Student: The target is a RelE/ParE family toxin from a type II toxin-antitoxin system of Bacillales: MTKEEDNRRFSVHYTEEFSRCLDQIQAFFSEQGEEVIEWWFSKEDDMIDEIDRLLSSFPYAGEKVEQGDFKGLRCLTYGKSRHRMLNYLIFYAVYENDGAIDVINILPARSKRKRR

The starting design is a 79-residue minibinder: MDVYVLRIFAYNADGKLRYAKPYESDDLEEAKEVLKSRGLLDEEEWKEFVNKGSPRNLTAKIYRGDNVYIVNIREYKFA

Modelled complex:
Amino acid sequence: MTKEEDNRRFSVHYTEEFSRCLDQIQAFFSEQGEEVIEWWFSKEDDMIDEIDRLLSSFPYAGEKVEQGDFKGLRCLTYGKSRHRMLNYLIFYAVYENDGAIDVINILPARSKRKRR
Amino acid sequence: MDVYVLRIFAYNADGKLRYAKPYESDDLEEAKEVLKSRGLLDEEEWKEFVNKGSPRNLTAKIYRGDNVYIVNIREYKFA
């Protein structure tokens, strides 16, 4: 596939379902006060910019989902590295012929770390 | 297609959330009308709000009486 690609950047689009998922995350932080929701909007902006940047150049960076409600999509993990404050699973579809990506869902990564 | 999501979070004096309302539109004018209808921004304040940056991600903290409102508009490229 890479031999036939023009090394193009993919267009990254977000669905209404993704927006509804963000609303659920926002509701969680909004219950903690106005300073927390302000903080969240800054973090959301950082996250979206990173998703845009990563997937536009590397549409297959996420692993293919083999089972469950998101079977057939790809899943990218955000925030697991050095910070650990925000960890999310990002589910998306790649439309190779259109050079486009639809980001469809976001879920908190359920890290019940027993001691970290 | 570009879509704008307007989010309004209203907090009382105790810092407790009173309500949160998202609104989606492909027209910034609709977001403006929502904010005006709720008494959060008038026409002149709206122009200042959107001129401070890109409509991609705009946030304002607004005080009305004992209440605090966090208003956010973010642009998304929806499929």
């Amino acid at each position: 596939m890479t031999k036939e690609e023009d090394n193009r950047r993919f267009s990254v689009h977000y669905t209404e379902e993704f927006s509804r998922c963000l609303d659920q995350i926002q509701a969680f932080f909004s219950e903690q006060g106005e300073e927390v929701i302000e903080w969240w909007f800054s973090k959301e902006d950082d996250m979206i910019d990173e998703i845009d940047r990563l997937l536009s150049s590397f549409p297959y960076a996420g692993e293919k989902v083999e089972q469950g409600d998101f079977k057939g999509l790809r899943c990218l993990t955000y925030g697991k590295s050095r910070h650990r404050m925000l960890n999310y699973l990002i589910f998306y579809a790649v439309y190779e012929n259109d050079g486009a990506i639809d980001v469809i869902n976001i879920l908190p990564a359920r890290s019940k770390r027993k001691r970290r | 297609m570009d879509v704008y999501v307007l989010r309004i979070f209203a907090y009382n004096a105790d810092g407790k959330l009173r309500y949160a309302k998202p609104y989606e539109s492909d027209d910034l004018e609709e977001a403006k009308e929502v904010l005006k209808s709720r008494g959060l921004l008038d026409e002149e304040e709206w122009k200042e709000f959107v001129n401070k940056g890109s409509p991609r991600n705009l946030t304002a903290k607004i005080y009305r009486g004992d209440n605090v409102y966090i208003v956010n508009i973010r642009e998304y490229k929806f499929a």

Where do they meet?

Tutor: Mostly on the target's helices, where hydrophobic L22, I37, F41 and I48 lie among acidic residues such as E34, E38, E44 and D45. Binder strands 1, 3 and 4 cover this surface, and the end of strand 4 makes a backbone hydrogen bond to Y14 in a target strand. All structures and outcomes here come from computation, not experiment.

Student: We compare each step with the best design so far, the reference. What does T59->R do?

Tutor: Predicted binding is unchanged. Threonine on strand 3 only grazes target F41, whereas arginine rests against it and forms a salt bridge with target D45. The added contacts bring no net benefit, so T59 stays.

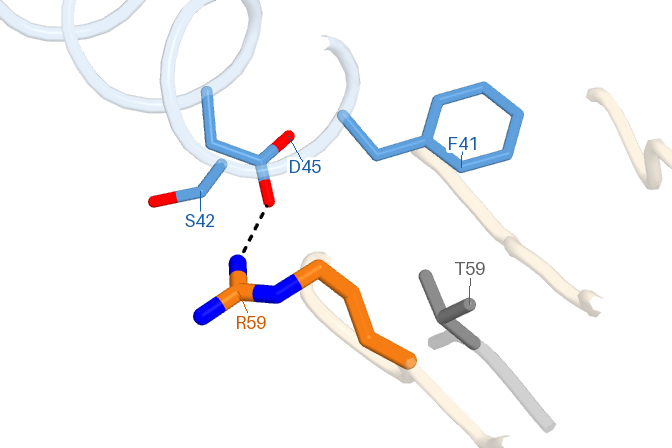
T59->R beside target F41, S42 and D45, with the old side chain gray, the new one orange and target residues blue. In every panel, a dashed line is a polar contact in that particular model; only those that persist from model to model count as bonds in the text.

Student: And I70->L, on strand 4?

Tutor: It is predicted to be tolerated. Leucine, equal in size but differently branched, keeps contact with target E34, I37 and E38 while losing F41. The reference keeps isoleucine.

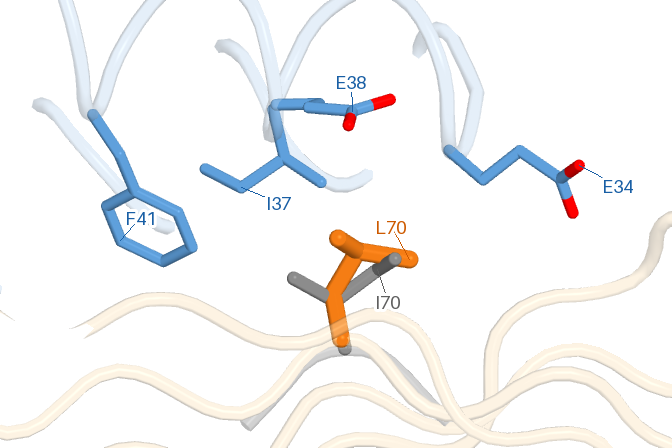
I70->L near target E34, I37, E38 and F41.

Student: What about F78->M, at that strand's end?

Tutor: Predicted binding is improved, giving a new reference. Both side chains lie against target Y14, T15 and E16, but binder A79 now gains a backbone hydrogen bond to target Y14. Flexible methionine may let the terminus settle against the target strand.

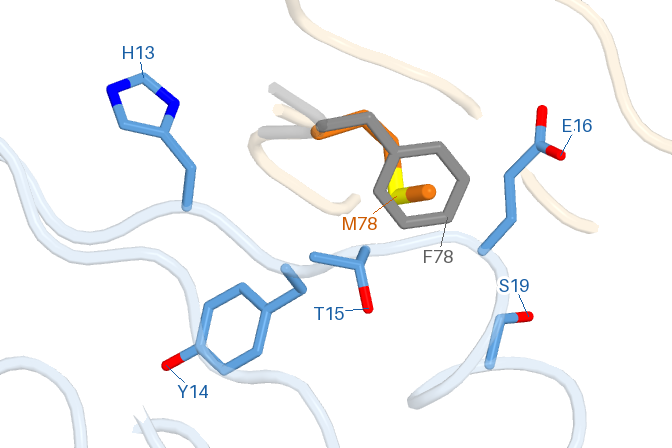
F78->M alongside target Y14, T15 and E16.

Student: How does I70->L fare in this background?

Tutor: Here it is predicted to be damaging and is dropped. Leucine loses target E34, binder M78 loses target Y14 and T15, and binder N57 loses a hydrogen bond to the target's F41 backbone. A replacement's effect apparently depends on the rest of the design.

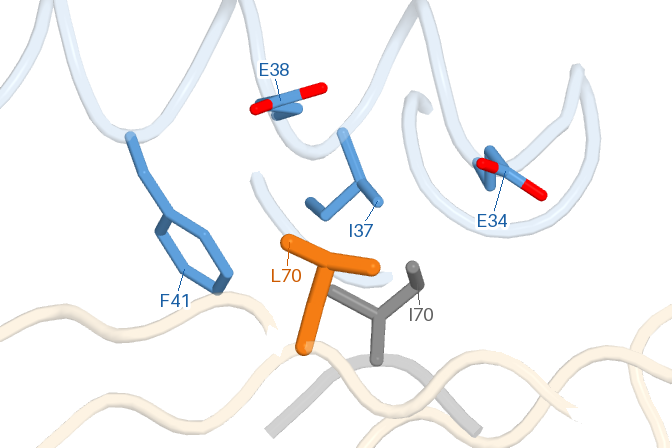
I70->L with target E34, I37, E38 and F41.

Student: What happens with Y11->I, L17->A and K77->Q together?

Tutor: Predicted binding is greatly reduced, and the reference stands. There, Y11 on strand 1 hydrogen-bonds to the backbone of target S30 and covers G33, E34 and I37. Binder loop residue L17 also touches target S30, and binder K77 pairs with the backbone of target Y14. The variant cannot be placed reliably, so its contacts are unknown. Smaller side chains may cost packing, but no single replacement can be blamed.

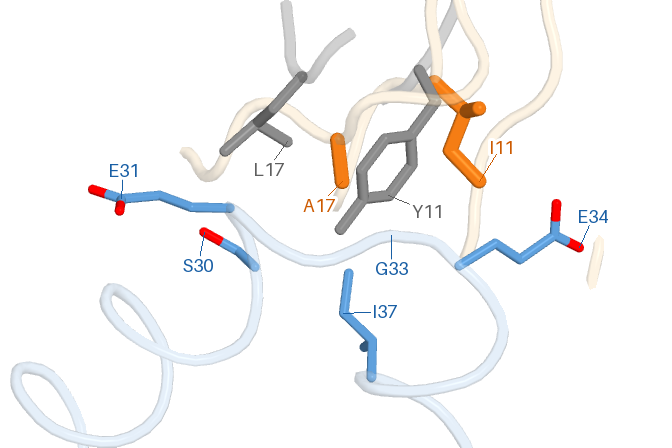
Y11->I and L17->A near target S30, G33, E34 and I37.

Student: And F9->T, on strand 1?

Tutor: This leaves predicted binding unchanged. The ring contacts target Q26, S30, I37 and F41, while threonine only skims the last three. New contacts from binder L17 to target E31 and binder K61 to target E34 may compensate. F9 stays.

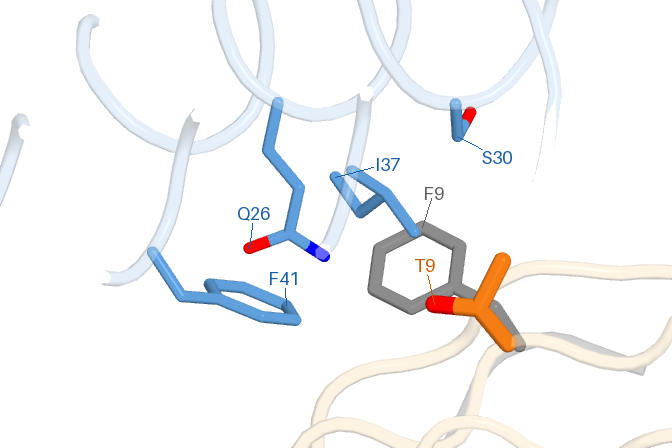
F9->T facing target Q26, S30, I37 and F41.

Student: What does N57->D do on strand 3?

Tutor: It is predicted to be tolerated, but is not kept. Aspartate still touches target D45, putting like charges together, and loses the hydrogen bond to the target's F41 backbone. The contacts do not explain why this goes unpunished.

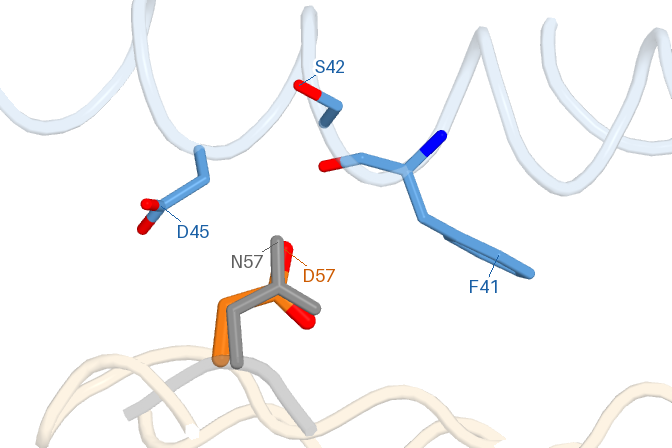
N57->D beside target F41, S42 and D45.

Student: How about I70->R?

Tutor: Predicted binding is unchanged, so isoleucine remains. Arginine still lies along target E34, I37 and E38, adding salt bridges to both glutamates and a hydrogen bond to the E34 backbone. However, it loses target F41, as does binder R7, and binder K61 switches from target E38 to E34. Gains and losses may cancel.

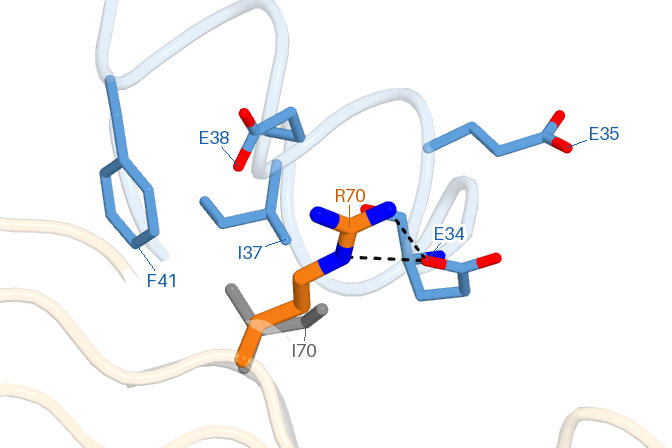
I70->R among target E34, I37, E38 and F41.

Student: And K61->R, on strand 3?

Tutor: That replacement is predicted to be advantageous and enters the reference. Lysine forms a salt bridge with target E38, while arginine reaches both E34 and E38. Its broad guanidinium group probably suits these neighboring acids better.

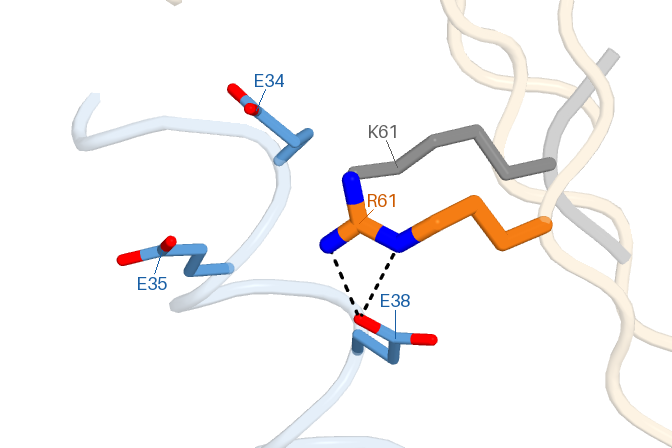
K61->R near target E34, E35 and E38.

Student: What comes of K77->I, M78->L and A79->H at the terminus?

Tutor: Predicted binding is reduced, and none is kept. Histidine hydrogen-bonds to target H13 and D102, but binder positions 77 and 79 lose their backbone bonds to target Y14, and leucine loses target E16. The backbone pairing seems worth more than the new contacts, though the individual effects cannot be separated.

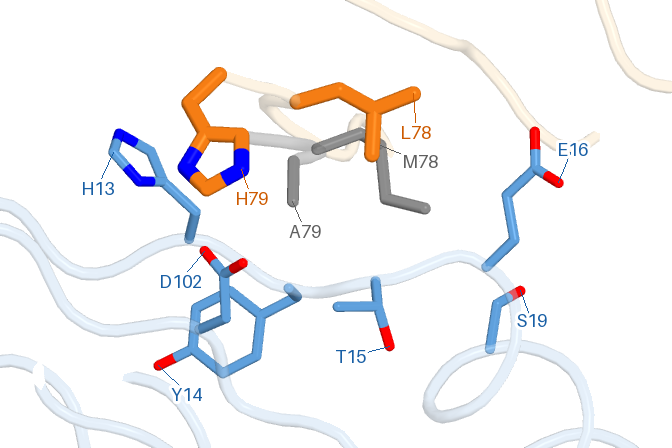
A79->H and M78->L near target H13, Y14, E16 and D102.

Student: What about Y76->F, on strand 4?

Tutor: Predicted binding is improved, and this becomes the reference. Tyrosine touches target L22 and hydrogen-bonds to E44. Phenylalanine gives up that bond and nestles against target Y14, L22 and I48. Without its hydroxyl, the ring probably fits this hydrophobic patch better.

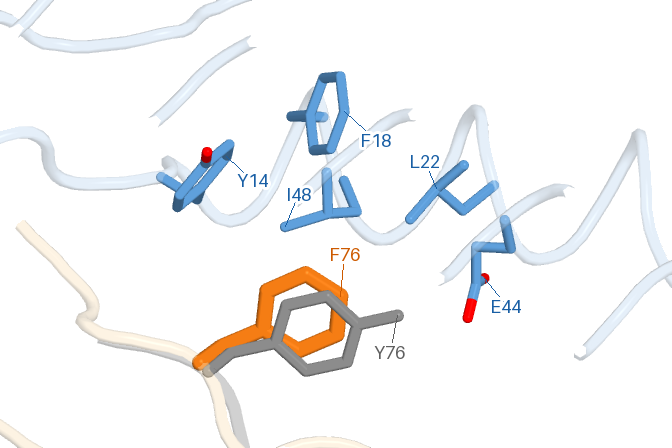
Y76->F among target Y14, L22, E44 and I48.

Student: And R61->L, F76->Y and M78->V in one step?

Tutor: The combination is predicted to be severely damaging and is discarded. The binder shifts on the target. Leucine cannot keep the salt bridge to target E38, tyrosine leaves the hydrophobic patch for target T15, E16 and S19, and valine finds no lasting contact. Binder R7 also loses target Q26, F41 and E44, moving to D23. Disturbing several anchors at once may explain the shift.

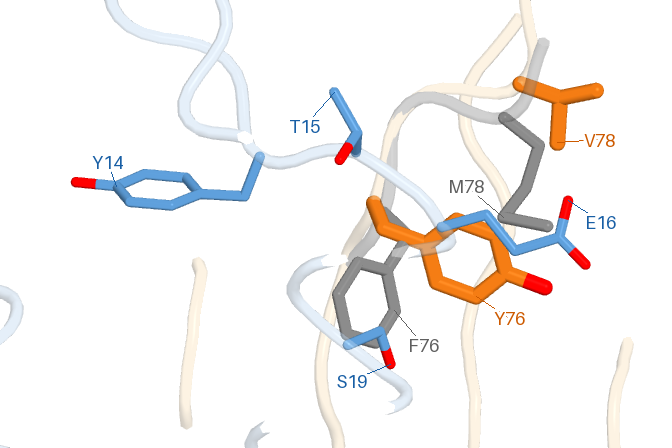
F76->Y and M78->V near target Y14, T15, E16 and S19, with the old binder laid onto the new pose.

Student: What does N57->F do?

Tutor: Predicted binding is unchanged, and so is the reference. Phenylalanine keeps contact with target D45 but cannot hydrogen-bond to the F41 backbone. Binder T59 now leans on target F41, perhaps offsetting that loss.

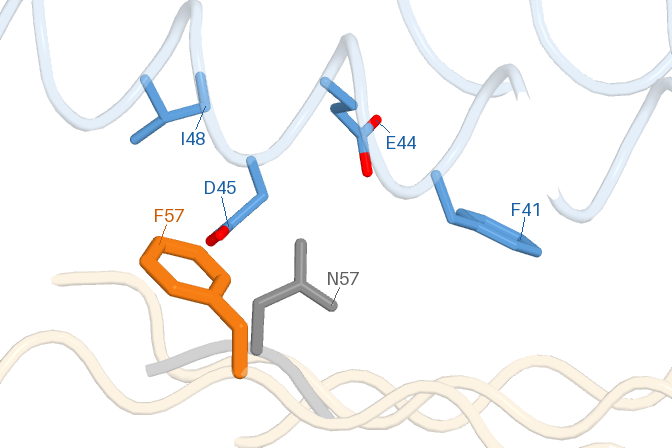
N57->F near target F41, E44, D45 and I48.

Student: And N72->V, on strand 4?

Tutor: With valine, predicted binding is reduced, so asparagine stays. Both touch target F41, but binder I70 loses that ring, and binder R7 trades its salt bridge with target E44 for one with D23. The cost may be indirect, since the local contact does not explain it.

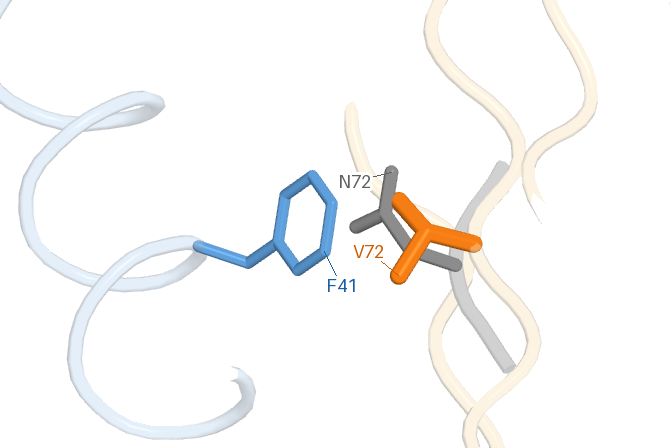
N72->V beside target F41.

Student: How do R7->K, N57->F and T59->L fare together?

Tutor: They are predicted to be advantageous, and all are carried forward. Lysine on strand 1 retains target Q26 and F41 while pairing with D23 instead of E44. Leucine rests against target F41 and S42, where threonine made little contact. Phenylalanine touches target D45, to which binder N72 gains a hydrogen bond. Since N57->F alone is neutral, the gain probably involves the other replacements, but neither is isolated.

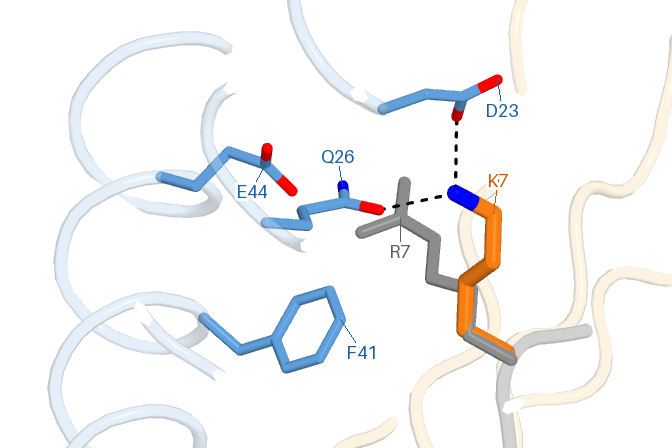
R7->K among target D23, Q26, F41 and E44.

Student: What about F76->L?

Tutor: Leucine is predicted to be tolerated, though F76 stays. It keeps target Y14 and I48 but loses L22, suggesting that this patch accepts a nonpolar side chain without a ring.

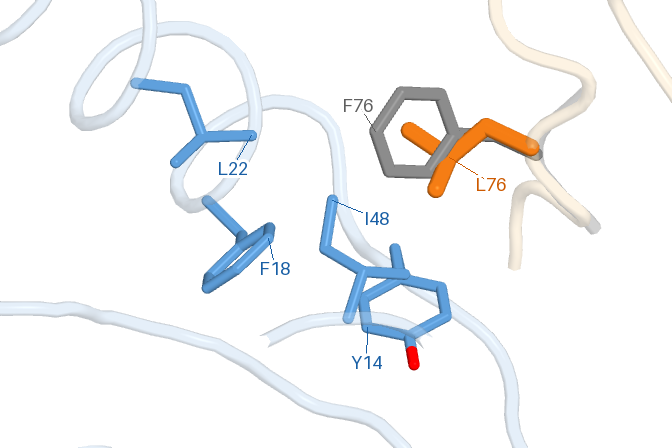
F76->L facing target Y14, F18, L22 and I48.

Student: And K77->N?

Tutor: Predicted binding is unchanged, and lysine is retained. Asparagine preserves the contact with target H13 and the backbone bond to Y14, adding a hydrogen bond to the V12 backbone. The backbone pairing may matter more here than the charge.

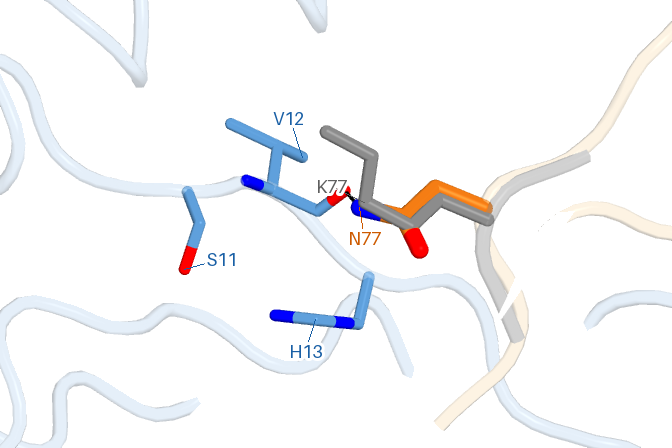
K77->N beside target S11, V12 and H13.

Student: Which design is best overall?

Tutor: The one carrying R7->K, N57->F, T59->L, K61->R, Y76->F and F78->M. Its predicted binding is greatly improved over the start, and its interface is modelled with confidence: MDVYVLKIFAYNADGKLRYAKPYESDDLEEAKEVLKSRGLLDEEEWKEFVNKGSPRFLLARIYRGDNVYIVNIREFKMA

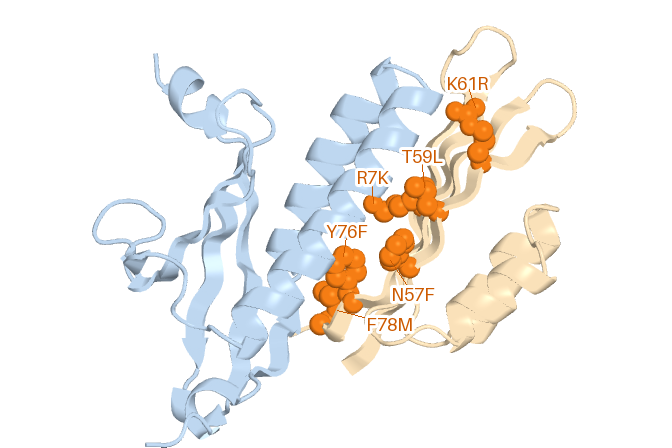
The final complex, with the target pale blue, the binder pale orange and side chains that differ from the start as orange spheres.

Student: So what does this target want from a binder?

Tutor: The predictions favor a nonpolar side chain, phenylalanine or leucine, at binder position 76 against target Y14 and I48. They also favor methionine at 78, with the backbones of 77 and 79 bonded to target Y14, and arginine at 61 beside target E38.

Across the helices, the favored design covers target I37 with binder F9, Y11 and I70, and target F41 with binder K7, F9, L59 and N72. Binder K7 meets target D23, and binder R74 meets target D45 and D49. Positions 9 and 57 appear permissive, and extra salt bridges from 59 or 70 bring no predicted gain.

The predictions argue against valine at 72, leucine at 70 once M78 is present, and combined replacements that trim Y11 and L17 while changing K77, break the terminal backbone pairing, or give up R61, F76 and M78 together.